# Fitting a minibinder to a greasy patch with a charged rim

A patch of leucine, isoleucine and aromatic rings offers a binder plenty of surface to bury, but charged side chains around its edge complicate the job. Covering a charge costs it its water, and something has to compensate. This was the problem posed by a site on an HTH domain-containing protein from the Bacteroidota/Chlorobiota group.

Target sequence: MALYNYINRIERMDTLIRRKSTGTPKELAEKLNISERWLYIFLDELRSELNCPIRYDRRQRSYVYEIPGRVTIGFKSEMVN

Starting minibinder, 76 residues: DEDEAEDIIEQIRAAIREAEENPSKSNYRRYRNEFEKLVERVEKGAGKMSDRVLTKFAILLLRLMRRIEEIKEADD

The predicted pose of the binder on its target:
Amino acid sequence: MALYNYINRIERMDTLIRRKSTGTPKELAEKLNISERWLYIFLDELRSELNCPIRYDRRQRSYVYEIPGRVTIGFKSEMVN
Amino acid sequence: DEDEAEDIIEQIRAAIREAEENPSKSNYRRYRNEFEKLVERVEKGAGKMSDRVLTKFAILLLRLMRRIEEIKEADD
Repeated sequence: MALYNYINRIERMDTLIRRKSTGTPKELAEKLNISERWLYIFLDELRSELNCPIRYDRRQRSYVYEIPGRVTIGFKSEMVN
Repeated sequence: DEDEAEDIIEQIRAAIREAEENPSKSNYRRYRNEFEKLVERVEKGAGKMSDRVLTKFAILLLRLMRRIEEIKEADD
């Protein structure tokens, strides 16, 4: 089930970003059990498909969605504060 | 194959547009069936696809699934 592994990884990234709990790029890659190179690939694809900036916030030590009220993976849900 | 990947991408994007343009509960089962066929097509081709392509498929399919679930939960 190769596809399921990719969906699972993306859902976890999305959750961590919404919760502002990714950590540094290295820490996020470790949480997802992937290399930093793979992390940047996944971030690029996520940005491209969602048309939403994802930036690293040094103060919060987390990746964050730039416009929190607009970003979900196509699903309206209660936004994480 | 790069051409097959692009065909699948366009097929999933078209399904997303259809669900967005016609979000009636009466369409739910049809969209659900189409989603399942798209998942099957991706799984059949997965061994030939790069990680970047599989990541794009996964994001698009998740968008489609989430839109279909919104339709199921919508008031008539």

All structures and binding changes described here were a computational model's predictions, and none was observed in an experiment.

The starting binder laid its third helix across the target's Tyr6, Ile10, Phe42 and Leu46, with basic side chains reaching to the target's Glu45 and Glu49. Its second helix met the target's N-terminus. In each round, a script made substitutions in the best design so far.

## The third helix and its charged flanks

The first round put leucine in place of Val39, leucine in place of Ile59 and methionine in place of Arg63. The set was predicted to be neutral and was not kept. Leu59 retained its target neighbours, and Leu39, like the valine, only grazed the target's Leu3. Met63 gave up a salt bridge and a backbone hydrogen bond to the target's Glu49 for nonpolar contact with that residue and Ile73, so gains and losses may have cancelled.

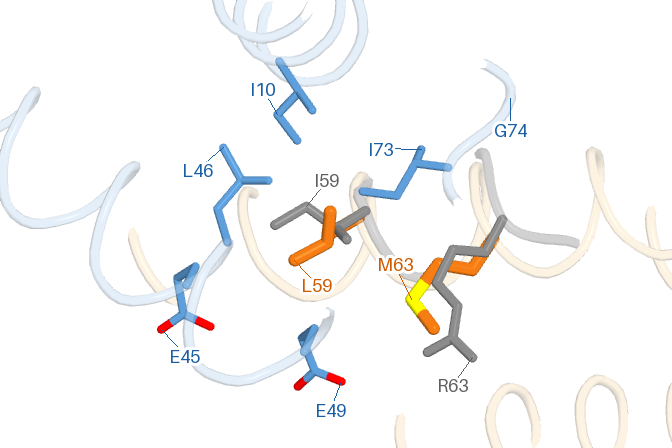
Leucine at binder position 59 and methionine at 63 near the target's Ile10, Glu49 and Ile73, with old side chains gray, new ones orange and target residues blue. These views use one predicted model apiece and draw its polar contacts as dashes; the description keeps to bonds found in a majority of the models.

Next came lysine in place of Arg52, arginine in place of Lys56 and histidine in place of Arg66. This design was inferior by the score and was dropped. Position 52 lost its salt bridge to the target's Glu45, position 56 those to Glu45 and Glu49, and position 66 its own to Glu11. Shedding so much charge pairing at once probably hurt.

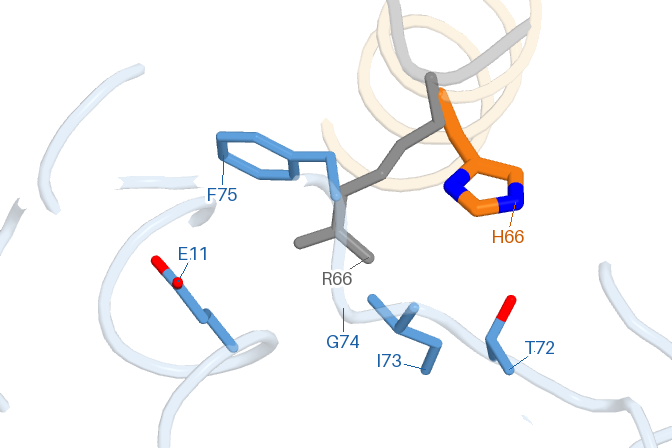
Histidine in place of Arg66, with the target's Glu11 and Thr72 through Phe75.

Round three combined leucine in place of Arg32, valine in place of Leu62 and glutamine in place of Arg66. The combination was predicted to be beneficial and became the best design so far. Val62 kept the target's Ile73 and exchanged Ile10 for Leu50, while Gln66 traded the Glu11 salt bridge for a hydrogen bond to the target's Thr72 backbone. Leu32 made no lasting contact. Farther away, the binder's Glu43 gained hydrogen bonds to the target's N-terminal backbone, suggesting that the whole binder had settled a little differently.

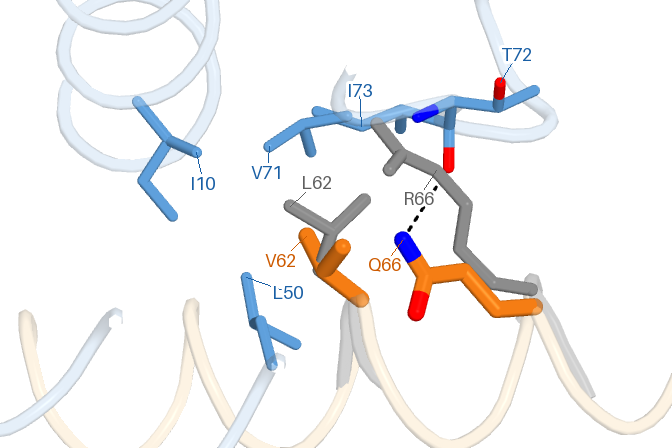
Valine at binder position 62 and glutamine at 66 near the target's Leu50, Thr72 and Ile73, with the old binder overlaid on the new pose.

Phenylalanine in place of Val42, valine in place of Ala58 and arginine in place of Ile59 were together predicted to be strongly deleterious, and were discarded. The binder adopted a different pose, with Phe42 off the target and Val58 moved from the target's Tyr6 toward Trp38. Ile59 had nestled among the target's Ile10, Phe42, Leu46 and Leu50, whereas arginine paired with Glu45 and Glu49 instead. Those salt bridges were probably poor compensation for the hydrophobic contact.

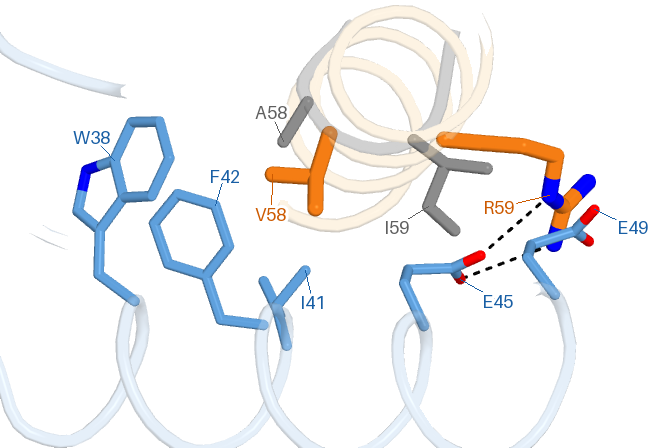
Arginine at binder position 59 and valine at 58 near the target's Trp38, Phe42, Glu45 and Glu49, with the old binder overlaid on the new pose.

The fifth round tried tyrosine in place of Arg13, histidine in place of Leu60 and tyrosine in place of Glu69. The result was far inferior by the score and was set aside. Tyr69 reached the target's Gly74, and His60 stayed against its Glu49. However, the Arg13 salt bridge to Glu49 was gone, and the binder's Lys56 let go of both Glu45 and Glu49, plausibly leaving that acidic edge short of partners.

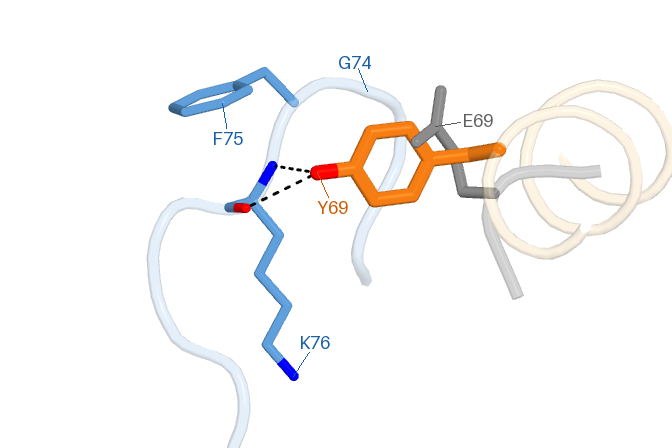
Tyrosine in place of Glu69, beside the target's Gly74, Phe75 and Lys76.

Phenylalanine in place of Leu60, tried alone, was predicted to be deleterious and was not adopted. The ring leaned on the target's Glu49 as leucine had, but the binder's Lys56 lost its salt bridge to that glutamate. The extra bulk may have disturbed the pair.

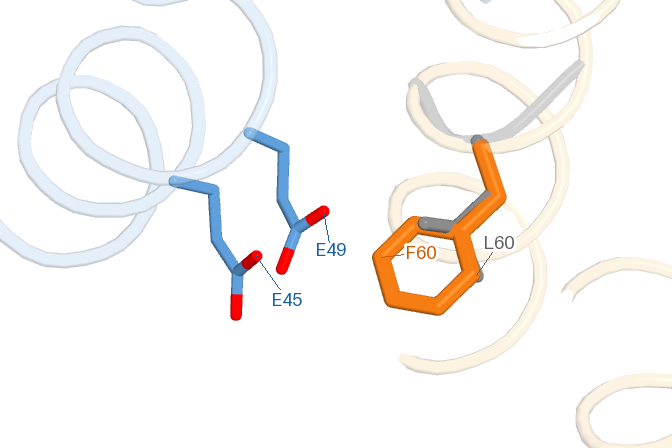
Phenylalanine in place of Leu60, with the target's Glu45 and Glu49.

## Around the target's N-terminus

Round seven put tyrosine in place of Glu43. It was far inferior by the score, so glutamate stayed. Tyrosine still touched the target's Met1 and Leu3 but lost the hydrogen bonds to the backbone of Met1, Ala2 and Leu3. A target helix begins here, and the first turn of a helix has unpaired amide groups. The carboxylate likely capped them, a job for which an aromatic ring is poorly suited.

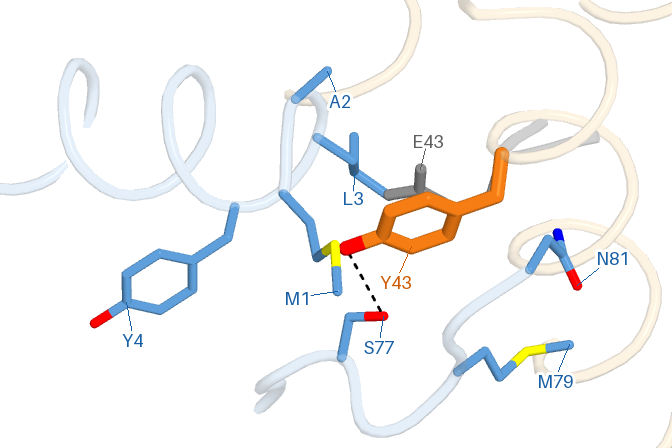
Tyrosine in place of Glu43, beside the target's Met1 through Tyr4.

Methionine in place of Leu54 was predicted to be beneficial and was carried forward. Leucine had touched only the target's Tyr6, while methionine also reached Ala2 and Leu3. Its longer, flexible chain seemed to suit this surface, even though hydrogen bonds from the binder's Glu43 to Met1 and from its Asp51 to Trp38 were lost.

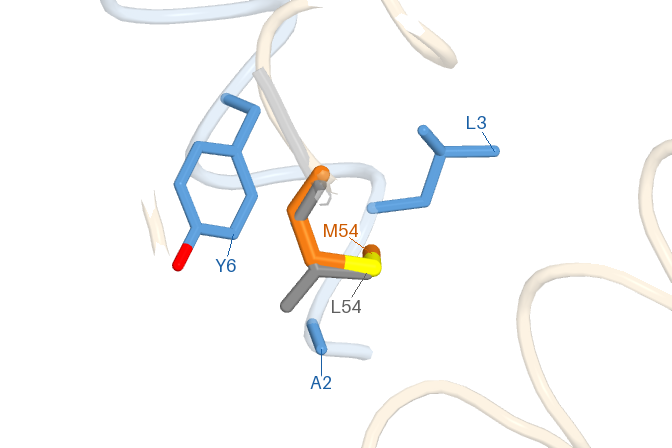
Methionine in place of Leu54, with the target's Ala2, Leu3 and Tyr6.

## The hydrophobic centre and its borders

The ninth round brought histidine in place of Leu60, alanine in place of Leu61 and serine in place of Val62. Inferior by the score, the trio was left behind. His60 hydrogen-bonded to the target's Glu49, but Ala61 lost the target's Leu3, and Ser62 left Leu50 and Ile73 for Phe75. The pose shifted, perhaps because two hydrophobic supports had been removed together.

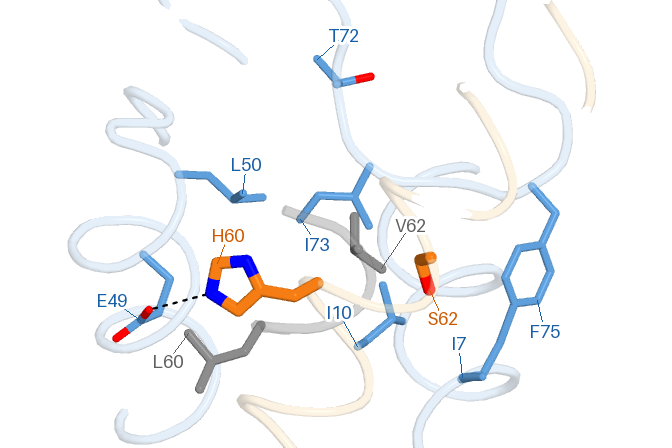
Serine at binder position 62 and histidine at 60, with the target's Glu49, Leu50, Ile73 and Phe75.

Aspartate in place of Thr55, threonine in place of Met65 and arginine in place of Lys72 gave a design that was superior by the score, and all three were kept. Asp55 preserved contact with the target's Trp38 and Phe42 while adding a salt bridge to Arg9 and a hydrogen bond to Trp38. Thr65 moved from the target's Gly74 to Phe75, and Arg72 had no stable target partner. The aspartate offered the most obvious explanation, although it was never tested alone.

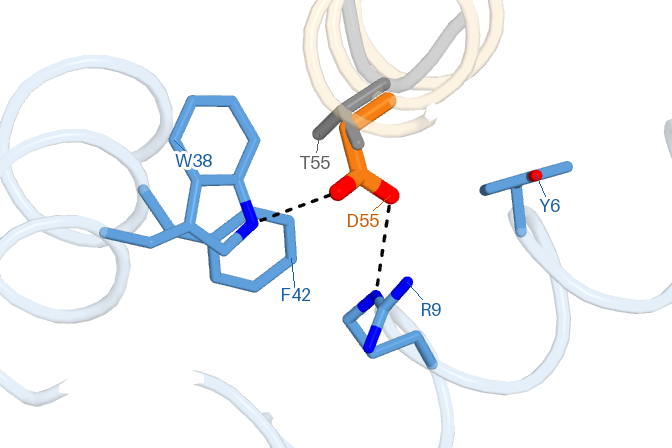
Aspartate in place of Thr55, among the target's Tyr6, Arg9, Trp38 and Phe42.

Round eleven tested leucine in place of Ile59 by itself. The substitution was predicted to be deleterious, and isoleucine remained. Leucine kept the hydrophobic neighbours but lost the target's Glu49, and the binder's Lys56 lay less closely against Glu45. Branching pattern apparently mattered here. In the first round, the companion substitutions or the different background may have hidden this cost.

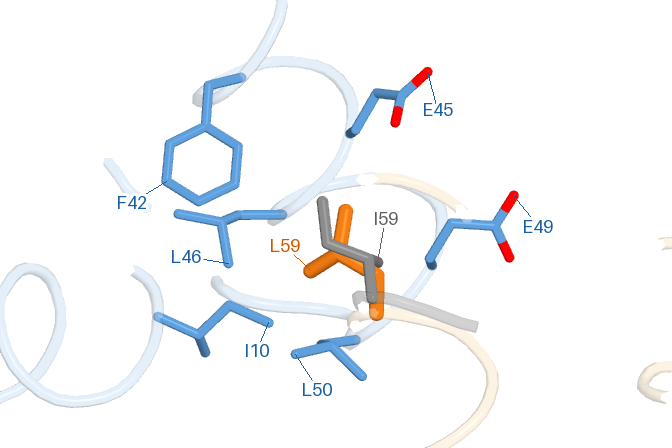
Leucine in place of Ile59, among the target's Ile10, Phe42, Glu45, Leu46, Glu49 and Leu50.

## Along Tyr6 and Trp38 of the target

Tyrosine in place of Phe35, phenylalanine in place of Arg52 and tryptophan in place of Met54 were inferior by the score and were not retained. Tyr35 stayed on the target's Phe75, Phe52 removed a positive charge near the target's Arg37 and reached Ile41, and Trp54 added the target's Ala2. The binder's Val42 did lose Leu3, but the contacts offered no clear explanation.

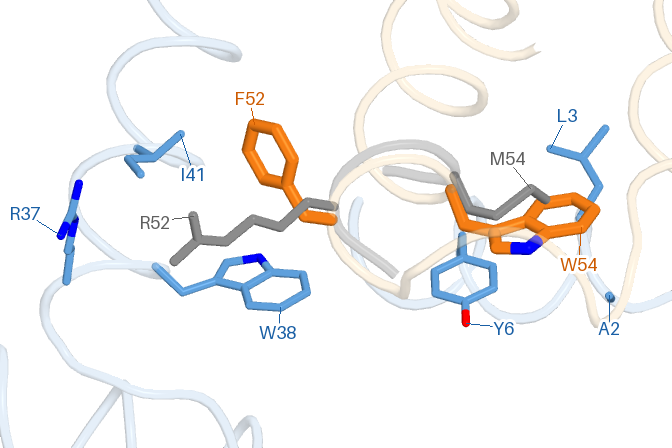
Tryptophan at binder position 54 and phenylalanine at 52, with the target's Leu3, Tyr6, Trp38 and Ile41.

Round thirteen introduced tryptophan in place of Asp51, isoleucine in place of Met54 and tyrosine in place of Gln66. The set was predicted to be severely deleterious and was rejected. The model could not place this binder reliably, so its contacts were unknown. Asp51 had hydrogen-bonded to the target's Tyr6, and Met54 had covered Leu3 and Tyr6, so two neighbouring supports may have been disturbed at once.

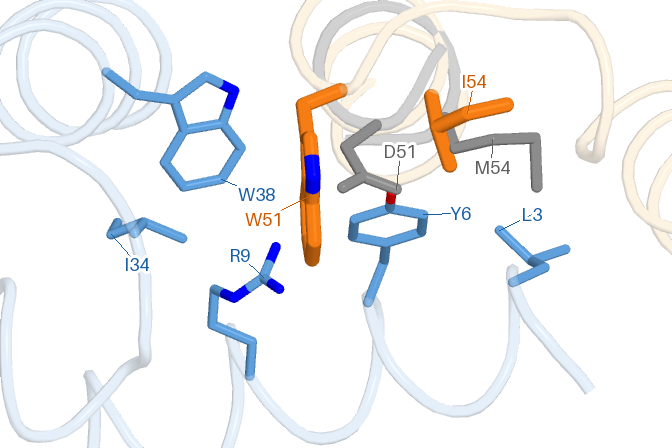
Tryptophan at binder position 51 and isoleucine at 54, near the target's Leu3, Tyr6 and Trp38.

With tryptophan in place of Glu43, leucine in place of Ala58 and isoleucine in place of Leu61, the next design was far inferior by the score and was dropped. Again no trustworthy binding mode emerged. Losing the proposed helix cap would fit round seven, although leucine might also have crowded the target's Tyr6.

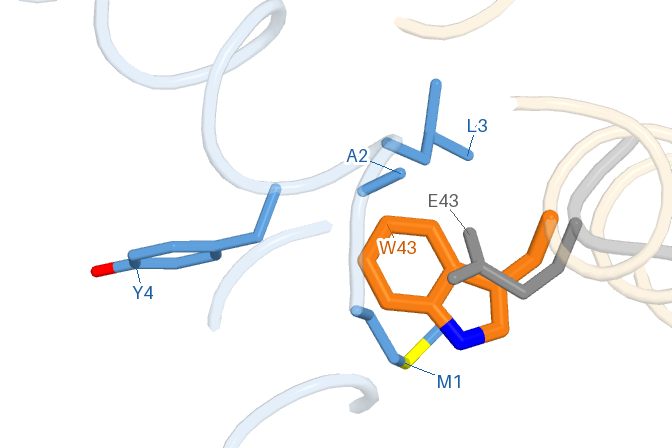
Tryptophan in place of Glu43 beside the target's Met1 through Tyr4, with the variant overlaid on the earlier design's pose.

Lysine in place of Arg52, on its own, was predicted to be neutral, and arginine stayed. Lysine still rested against the target's Trp38 and avoided the close approach to its like-charged Arg37. By this stage position 52 had no salt bridge to lose, which may explain the tolerance.

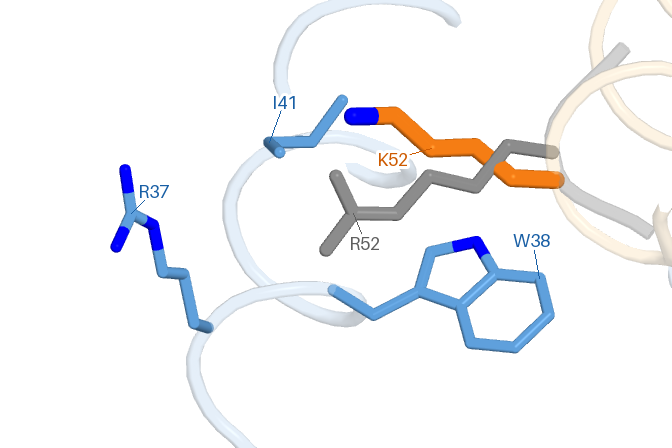
Lysine in place of Arg52, with the target's Arg37, Trp38 and Ile41.

Round sixteen placed tyrosine in place of Ala58, lysine in place of Val62 and arginine in place of Gln66. These were predicted to be strongly deleterious and went no further. The binder's position on the target became uncertain. A large ring where alanine had met the target's Tyr6, or a charge where valine had met Leu50 and Ile73, could each have been responsible.

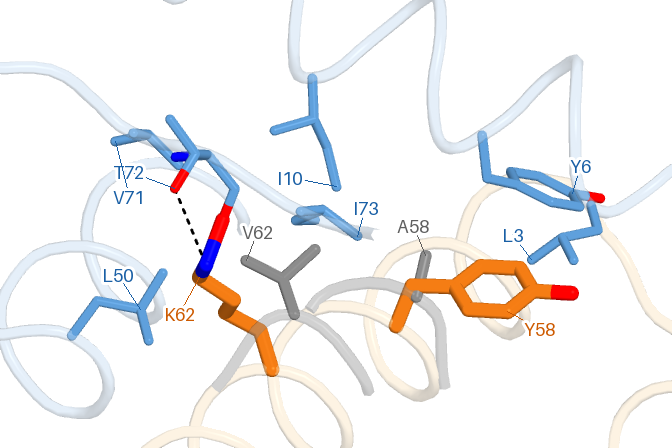
Lysine at binder position 62 and tyrosine at 58, near the target's Tyr6, Leu50 and Ile73.

## Charges at the periphery

Arginine in place of Glu36 was superior by the score and joined the best design so far. Glutamate had made no sustained target contact, whereas arginine formed a salt bridge with the target's Glu78. The binder's Phe35 also gained Glu78 and Met79, and its Tyr28 gained Phe75. The charge reversal appeared to draw the target's C-terminal stretch against the second helix.

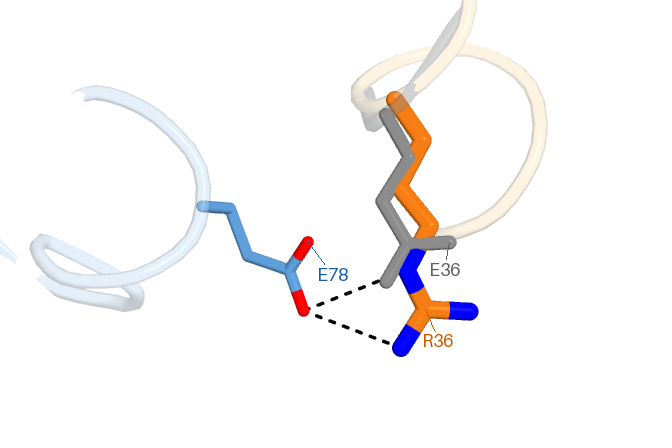
Arginine in place of Glu36, with the target's Glu78.

Glutamate in place of Asp51, proline in place of Arg52 and serine in place of Glu69 were jointly predicted to be deleterious and were not kept. Glu51 held the hydrogen bond to the target's Tyr6 and added a salt bridge to Arg9. Pro52 still touched the target's Trp38, and Ser69 merely brushed Gly74. The binder's Tyr28 lost the target's Phe75, and proline may have constrained the start of the third helix unfavourably.

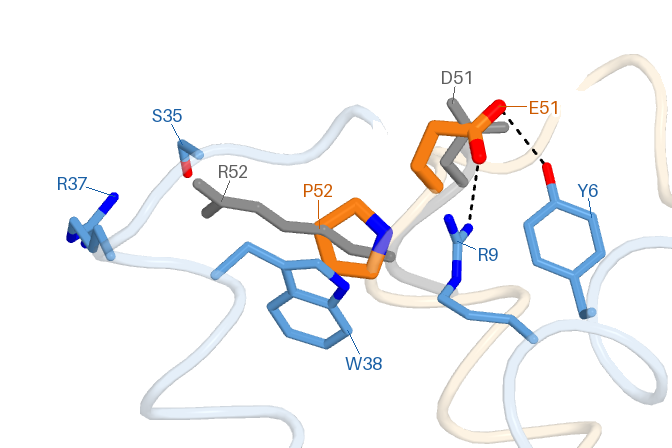
Glutamate at binder position 51 and proline at 52, with the target's Tyr6, Arg9 and Trp38.

Glutamate in place of Asp51, alone, was predicted to be neutral, so aspartate was retained. The longer side chain kept the target's Tyr6 and reached Arg9 and Trp38, but the new salt bridge may have added little because the binder's Asp55 already paired with Arg9. This also pointed to the proline or serine as the source of the previous round's loss.

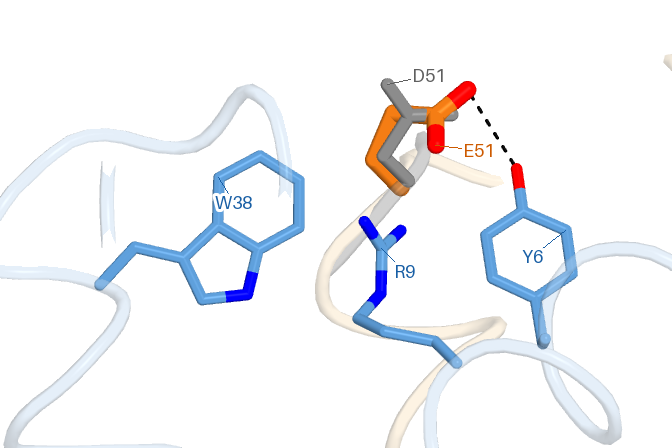
Glutamate in place of Asp51, with the target's Tyr6, Arg9 and Trp38.

## What this target wants

The best design overall came from round seventeen. It was far superior to the start by the score, with a confidently predicted interface, and had acquired Leu32, Arg36, Met54, Asp55, Val62, Thr65, Gln66 and Arg72.

Final sequence: DEDEAEDIIEQIRAAIREAEENPSKSNYRRYLNEFRKLVERVEKGAGKMSDRVMDKFAILLVRLTQRIEEIREADD

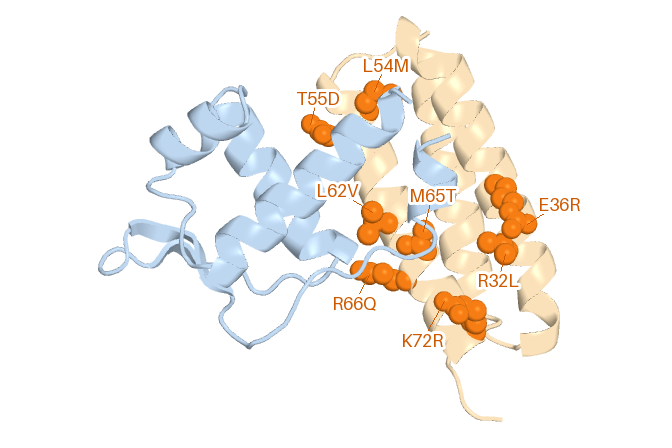
The final complex, with the target pale blue, the binder pale orange and side chains that differ from the start as orange spheres.

The predictions favored a closely fitted hydrophobic centre: isoleucine at binder position 59 among the target's Ile10, Phe42, Leu46 and Leu50, valine at 62 against Leu50 and Ile73, and methionine at 54 across Leu3 and Tyr6. Every design that enlarged the binder's Ala58 fared far worse, though always with other substitutions present.

Around that centre, they favored polar groups with specific partners. Glutamate at 43 met the target's N-terminal backbone, an acid at 51 met Tyr6, aspartate at 55 met Arg9 and Trp38, and arginine at 36 met Glu78. The binder's Arg13, Lys56 and Arg63 balanced the target's Glu45 and Glu49.

The models argued against aromatic rings at binder positions 43 and 60 and, less directly, against polar or charged residues at 59 and 62 or stripping partners from the acidic edge. Added bulk or an extra salt bridge was not enough on its own to improve predicted binding.